# A minibinder for an Edwardsiella YhcH/YjgK/YiaL family protein

A leucine stands out in this binding site, a hydrophobic residue that follows two glutamates and a lysine in a surface loop. It belongs to the target, a YhcH/YjgK/YiaL family protein from Edwardsiella. The binder is an 89-residue minibinder that meets it mainly through a series of strands. Every structure here is computed, and every gain, loss or tie is an estimate rather than a measurement.

Target sequence: MILGHLDDLTQRGDLPNPIRRALQRALEAGAAHLENGTHPIDGEQLYMNVMTLTPLGAEEKLGEIHRDYLDIQLVLQGEERIDFAMAGQARECQPYQQEGDYQLCAAMMQPQRLIMTPGMFAVFLPGEPHKPGCISRTSDPIRKVVVKLHRDCLKEEK

Starting binder: GLRVPLDENRYLIVRFNKELTRAEVELHDGKKVTTADGEVSKLGDFTRVIVKSKKMNNLALAIAPVKDDKVEVQGRNKDGQFNATAVVQ

Modelled complex:
């Protein structure tokens, strides 16, 4: 998991170049201004989901794991709690669903909590359980972008 | 059954069989109603409904336990994810 802010996106040296470029391309494609929905950026390798959602209580949501794509979760408006855990720490999981690239889990061992505010982004690699869309302080709507980058794109920049 | 609001013009109606193994799902979009069957399963205290049908863009629901005649629903399909507060009817 990688945590950052758009204000230092170009300056931080510890962000892998494929991830930095994926987020930059999403912003250049208009992520902050596009309508809700799925927007392709580069075939099936890079796309983004733009959404406005009402958060739910953390105990009223399931966590998820991806296999083929990593998430770059960017908050544009509102405040979002995201719970997550280390790879291998998900429990009570259903079988992986290839259509949609997800596996749901009902529990996480040693869960960690992020409080996301506008301009913050969090990167969840394949295999890292996370539970976004949770209430932090209020149930006010959250505007966010989830950039999906195919894991094979990380190999191209080794 | 459950009434799941999606937006101002759309909602789902979910009706379970007695054994809680299947569900009938109706998508109401204005006057248009699309009906499909879903497979029901459990995940912890959550109830899952999976509709493998192009008519509903392969809708999947995760339904929290009932609390005060309301239930929180986390949904997904090919076009994205949504949250809703459903009403037991």
């Amino acid at each position: 998991m990688i945590l950052g802010h758009l204000d230092d996106l170009t300056q931080r040296g510890d962000l892998p170049n494929p991830i930095r470029r994926a987020l930059q391309r999403a912003l250049e494609a208009g992520a902050a201004h596009l309508e809700n929905g799925t927007h392709p950026i580069d075939g099936e390798q890079l796309y983004m989901n733009v959404m406005t959602l009402t958060p739910l209580g953390a105990e009223e949501k399931l966590g998820e794991i991806h296999r083929d794509y990593l998430d770059i979760q960017l908050v544009l408006q509102g405040e979002e709690r995201i719970d997550f855990a280390m790879a291998g720490q998900a429990r009570e999981c259903q079988p992986y669903q290839q259509e949609g690239d997800y596996q749901l889990c009902a529990a996480m061992m040693q869960p960690q909590r992020l409080i996301m505010t506008p301009g913050m982004f969090a990167v969840f690699l394949p295999g890292e359980p996370h539970k976004p869309g949770c209430i932090s302080r209020t149930s006010d709507p959250i505007r966010k972008v989830v950039v999906k980058l195919h894991r094979d794109c990380l190999k191209e920049e080794k | 059954g459950l009434r799941v609001p999606l937006d101002e013009n759309r909602y789902l109606i979910v009706r379970f069989n007695k054994e809680l193994t299947r569900a009938e799902v109706e998508l109401h979009d204005g006057k248009k109603v699309t009906t499909a069957d879903g497979e029901v399963s459990k995940l912890g205290d959550f109830t899952r409904v999976i509709v493998k049908s192009k008519k509903m863009n392969n809708l999947a629901l995760a339904i929290a336990p009932v609390k005060d005649d309301k239930v929180e629903v986390q949904g997904r399909n090919k076009d994205g994810q949504f949250n809703a507060t459903a009403v037991v009817q």

That leucine is target L62, and in the starting design it touches binder L43, F46 and A62. Each variant is made from the best design so far, called the template, and is compared with it.

## Strand 4 and the adjoining loop

Our annotation for K42->M is strongly affinity-reducing, as predicted. Binder K42 sits on strand 4 and only grazes target Q94. Methionine keeps a long, flexible side chain but removes the positive charge, and the binder can no longer be placed reliably on the target. So light a contact does not explain so large an effect. The template keeps K42.

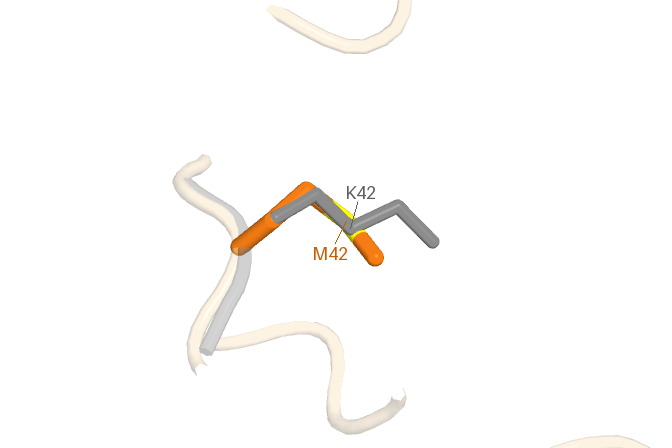
K42->M is laid onto the template's pose, with the old side chain gray and the new one orange; target residues, blue in close-ups, are too distant to be drawn here. Only one of the repeated predictions is pictured each time, with dashes for its possible hydrogen bonds; only those that persist from model to model count as bonds in the text.

For G44->A, the predicted outcome is a gain of affinity. This binder loop position brushes target E92 and A106 both before and after, so the contacts offer no clear reason. Alanine allows fewer backbone conformations than glycine and may steady the loop beside binder L43. The variant becomes the template.

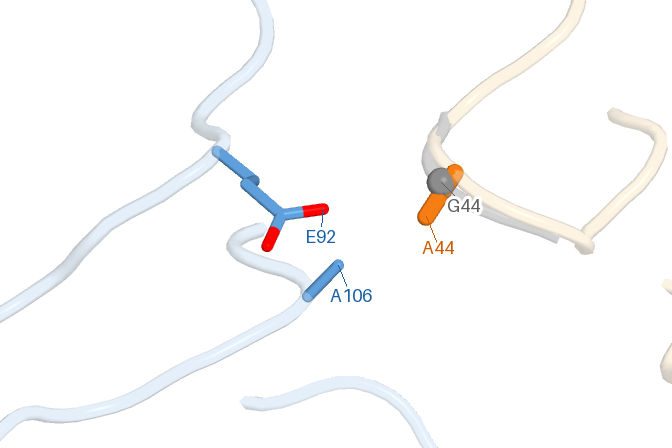
G44->A is shown with target E92 and A106.

## Strand 7 and the binder's loops

The E72->K variant, set against the template, is expected to be a far weaker binder. Binder E72, on strand 7, rests against target L56 and E60, whereas the lysine variant yields no dependable pose. Charge alone might suggest that lysine would suit a neighboring glutamate. However, this target loop also carries K61, and its mix of charges may make the reversal less attractive than it looks. E72 stays.

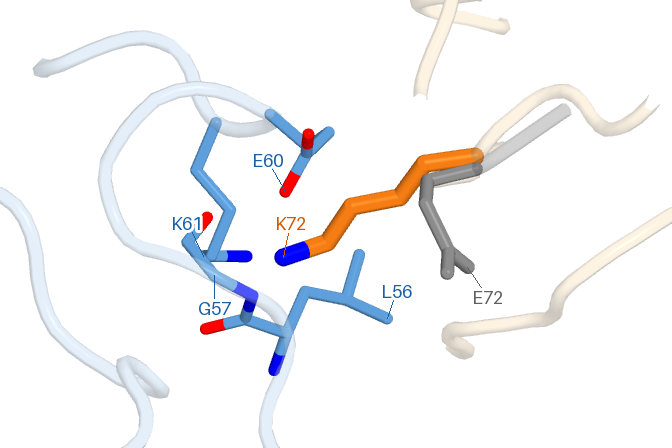
E72->K is laid onto the template's pose beside target L56, G57, E60 and K61.

By the model's reckoning, the D79->S variant is a weaker binder than the template. Binder D79 lies in a loop and makes a backbone hydrogen bond to target T38, while serine leaves only a faint contact there. Since serine has the same backbone groups, the aspartate side chain may help indirectly by shaping the loop. The mutation is dropped.

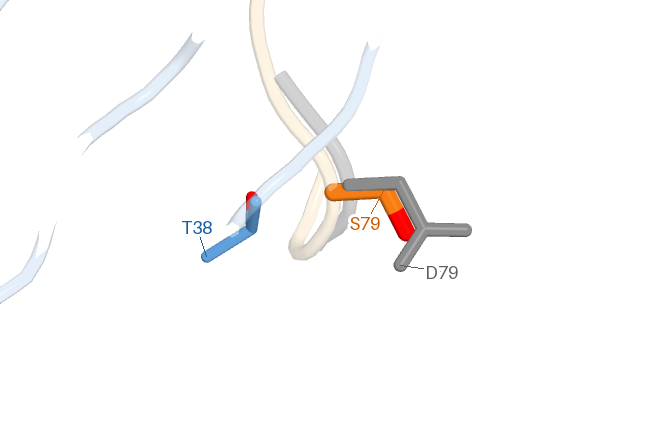
D79->S is shown with target T38.

Summed up in a word, the prediction for N58->P is better. Binder N58, another loop residue, lies against target E99 and hydrogen-bonds to it. Proline keeps the packing and gives up the bond. Elsewhere, binder N83 gains a hydrogen bond to the backbone of target G133, and binder D79 trades its backbone bond to target T38 for contact with G37. Proline's ring restricts the backbone, which may settle the binder into a more favorable seating. P58 joins A44 in the template.

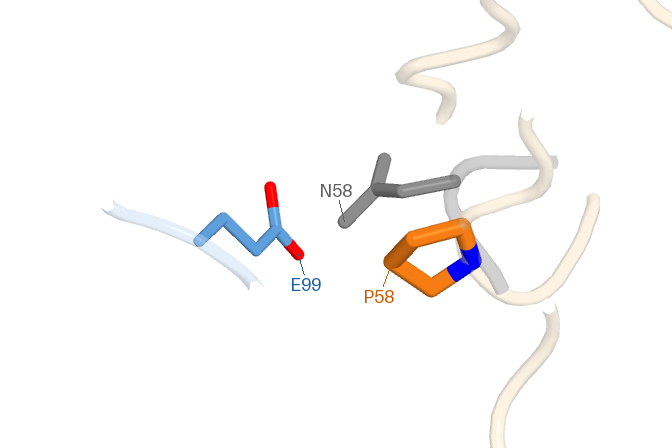
N58->P is shown with target E99.

Tried again on this updated template, E72->K earns the annotation strongly affinity-reducing in the model. The glutamate's contacts with target L56 and E60 again give way to a complex that cannot be placed with confidence. The same result in two backgrounds suggests that the penalty does not depend on the change at binder position 58. E72 is retained.

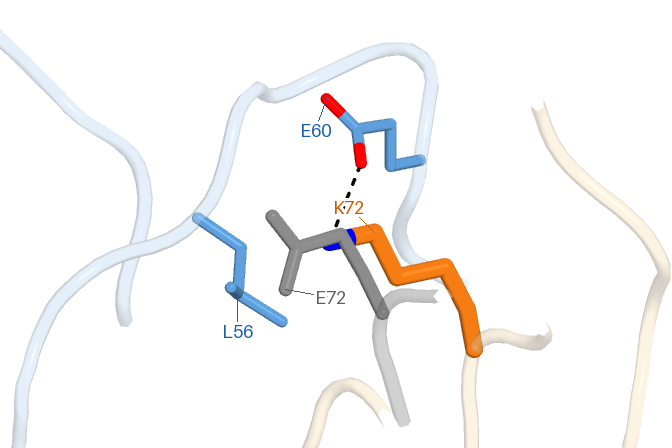
E72->K is shown with target L56 and E60.

## The strands facing target L62, Y102 and L104

For F46->H, the predicted outcome is a large loss of affinity. Binder F46, on strand 5, lays its ring against target E60, K61 and L62. With histidine, no convincing arrangement of the complex emerges. Glutamate and lysine have nonpolar carbons beneath their charged tips, and together with leucine these can form a good surface for a phenyl ring. The smaller, more polar histidine probably covers that surface poorly. F46 remains.

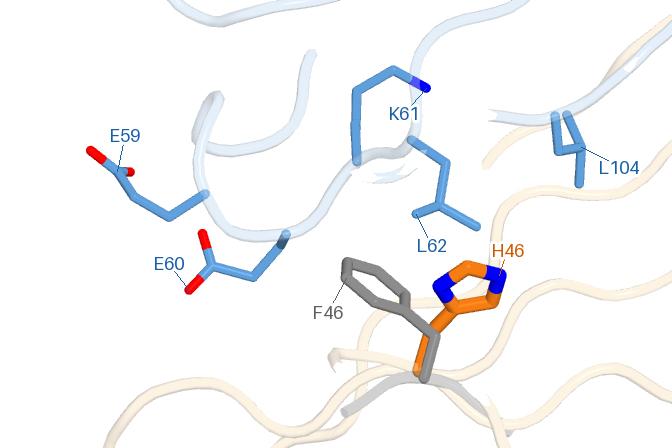
F46->H is laid onto the template's pose among target E59, E60, K61, L62 and L104.

Set against the template, the R76->N variant is computed to bind far more weakly. Binder R76, on strand 7, forms a salt bridge with target E64 and leans on Y102. Asparagine still touches Y102 but offers E64 only a hydrogen bond from an uncharged group. Binder K42 and R48 also lose hydrogen bonds to target Q94 and Y102, respectively. New contacts from binder A62 to target L62 and from binder D79 to target T38 evidently do not compensate. Arginine's charge and reach probably both matter, and R76 is kept.

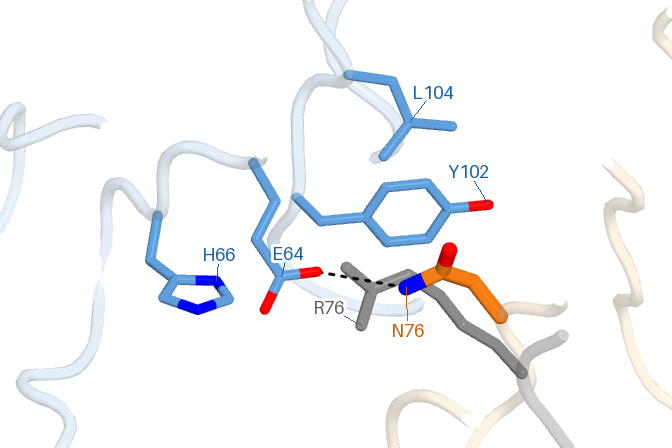
R76->N is shown with target E64, H66, Y102 and L104.

The model reckons the R48->V variant a stronger binder than the template. Binder R48, on strand 5, packs against target Q94 and L104 and hydrogen-bonds to Q94 and Y102. Valine preserves only the packing, and the backbone bond from binder K42 to Q94 disappears too. In exchange, binder L43 reaches target E92, binder I50 meets target Q97, and binder A62 regains target L62. A compact, strand-favoring side chain may let the surfaces fit more closely, which can be worth more than the hydrogen bonds given up. V48 is carried forward with A44 and P58.

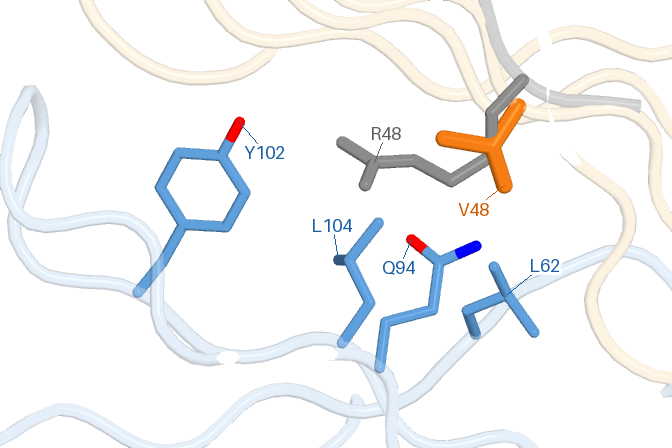
R48->V is shown with target L62, Q94, Y102 and L104.

## Contacts near target T38 and Q94

In a word, the prediction for K78->Y is neutral. Binder K78, in a loop, makes a backbone hydrogen bond to target T38. Tyrosine keeps it, adds a backbone bond to target N49, and packs against target T38 and Y47. Contacts also shift around binder I50, K52 and D79, including the loss of the bond from K52 to target Q97. The gains and losses may roughly cancel, and the template keeps K78.

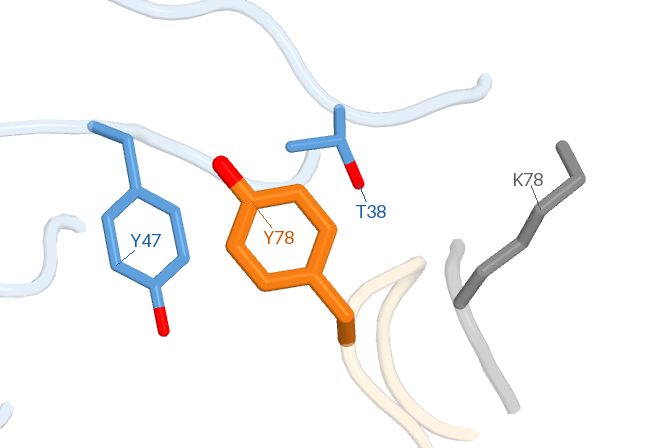
K78->Y is shown with target T38 and Y47.

The annotation for V48->Y is a large predicted reduction in affinity. Like valine, tyrosine touches target Q94 and L104, and it restores the hydrogen bond to Y102 that arginine made. These contacts alone do not explain the drop. Both larger residues rank below valine despite that bond, however, which suggests that a compact fit matters more at this position. V48 stays.

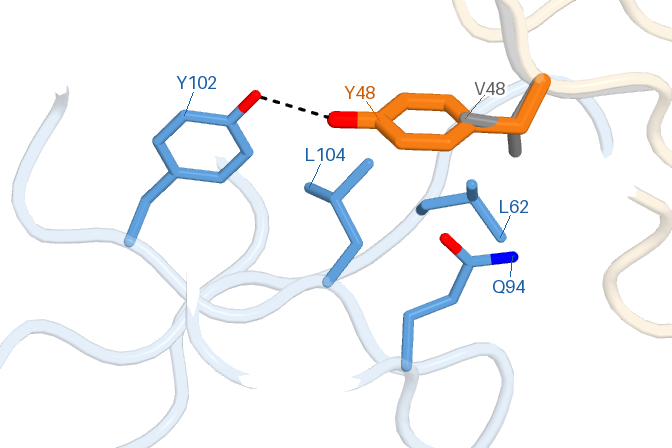
V48->Y is shown with target L62, Q94, Y102 and L104.

## Along the target loop from T54 to L62

For N83->L, the predicted outcome is a steep loss of affinity. Binder N83, on strand 8, hydrogen-bonds to target K61 and to the backbones of T54 and G133, while resting against L56. The leucine variant has no trustworthy pose. Leucine is broadly similar in shape, but its side chain can neither donate nor accept a hydrogen bond, so the missing amide is the likely cause. N83 is kept.

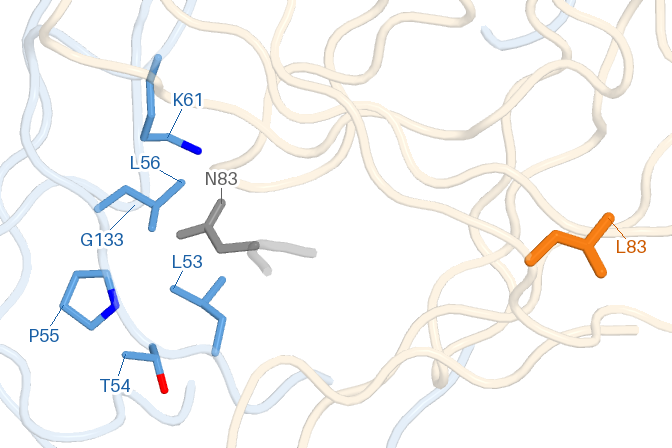
N83->L is laid onto the template's pose among target L53, T54, P55, L56, K61 and G133.

Compared with the template, the Q74->W variant is modelled as a weaker binder. Binder Q74, on strand 7, lies against target K61 and L62 and hydrogen-bonds to the L62 backbone. Tryptophan keeps K61 and reaches target L104, but loses its hold on L62. The bulky ring apparently cannot replace a well-placed amide, and the mutation is not adopted.

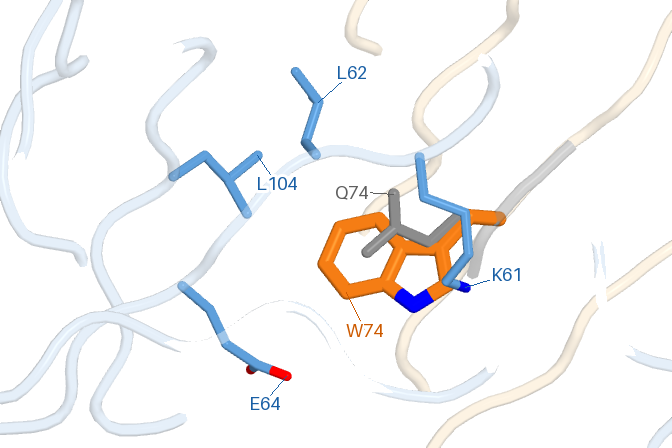
Q74->W is shown with target K61, L62, E64 and L104.

## The patch around target L62 and A106

By the model's reckoning, the L43->W variant binds far more weakly than the template. Binder L43, on strand 4, nestles among target L62, E92, Q94, L104, C105 and A106. Tryptophan instead lies along target E92, C93, Q94 and P95, and binder V48 loses contact with target L104. The ring seems too large for the leucine's place and may disturb the neighboring packing. L43 remains.

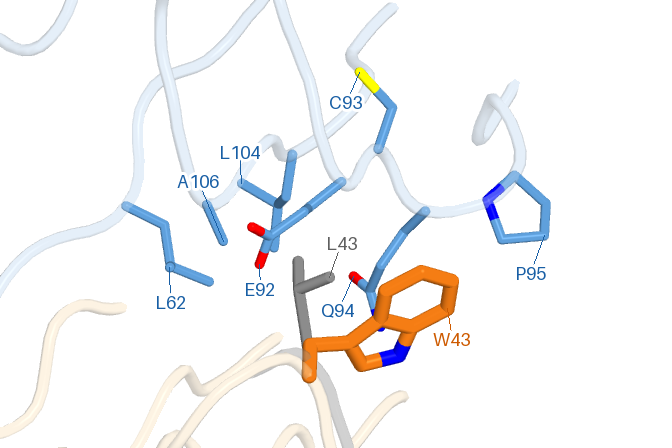
L43->W is shown with target L62, E92, C93, Q94, P95, L104 and A106.

Put briefly, the prediction for F46->Y is far worse. Tyrosine retains the phenylalanine's packing against target E60, K61 and L62 and adds hydrogen bonds to the backbones of E59 and K61. Elsewhere, binder R76 loses its bond to the backbone of target G100, and binder Q81 loses its bond to target E64. Accommodating the hydroxyl may shift the binder at their expense. Together with the histidine result, this points to a preference for a wholly nonpolar ring, and F46 stays.

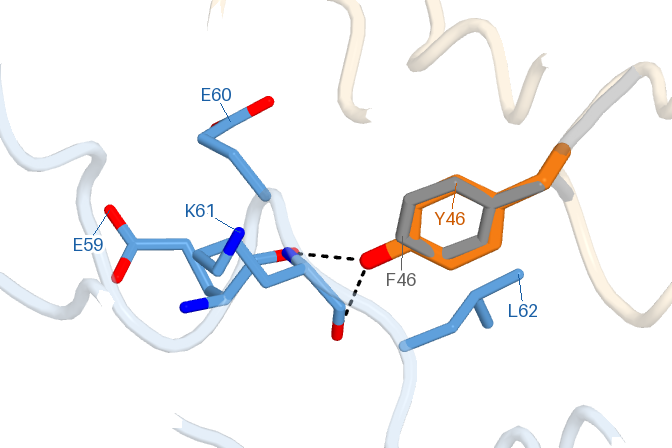
F46->Y is shown with target E59, E60, K61 and L62.

Our annotation for A44->N is affinity-reducing, as computed. Where alanine only brushes target E92 and A106, asparagine hydrogen-bonds to the former and packs against the latter. Meanwhile, binder V48 loses target L104, and binder I50 and K52 lose their contacts with target Q97. Closer contact in this loop may compromise the seating of strand 5. The template keeps A44.

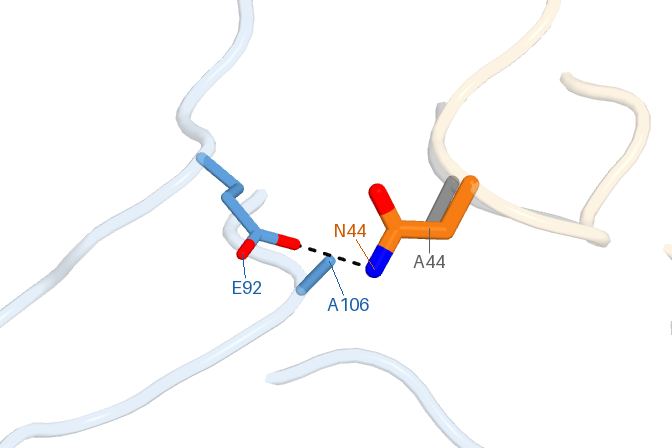
A44->N is shown with target E92 and A106.

## The whole interface

The best design carries G44->A + R48->V + N58->P. It ranks far above the start in predicted binding, and its interface is modelled with confidence.

Final binder: GLRVPLDENRYLIVRFNKELTRAEVELHDGKKVTTADGEVSKLADFTVVIVKSKKMNPLALAIAPVKDDKVEVQGRNKDGQFNATAVVQ

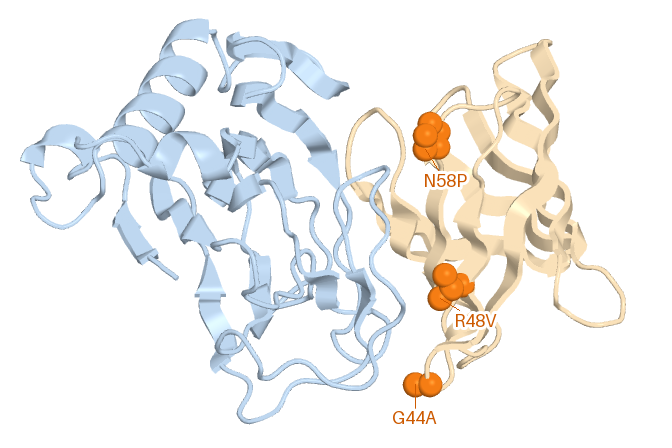
The final complex is shown with the target pale blue, the binder pale orange and the side chains that differ from the start as orange spheres.

The predictions favor a closely fitted nonpolar center against target L62 and L104. On the binder, that means leucine at 43, phenylalanine at 46 and a compact valine at 48. Extra bulk at 43 or 48 is disfavored, as is a more polar ring at 46.

Around that center, they favor polar side chains with the reach to meet specific partners. Binder Q74 bonds to the backbone of target L62, binder R76 pairs with target E64, and binder N83 links target T54, K61 and G133. Binder K42, E72 and D79 are also preferred to the replacements tried, although their contacts explain this less well.

In the binder's loops, the predictions favor alanine at 44 and proline at 58, possibly for the backbone restraint they bring, while position 78 accepts lysine or tyrosine about equally. They argue against reversing the charge at 72 on account of a nearby glutamate, and against adding a local hydrogen bond at the cost of the fit across the rest of the interface.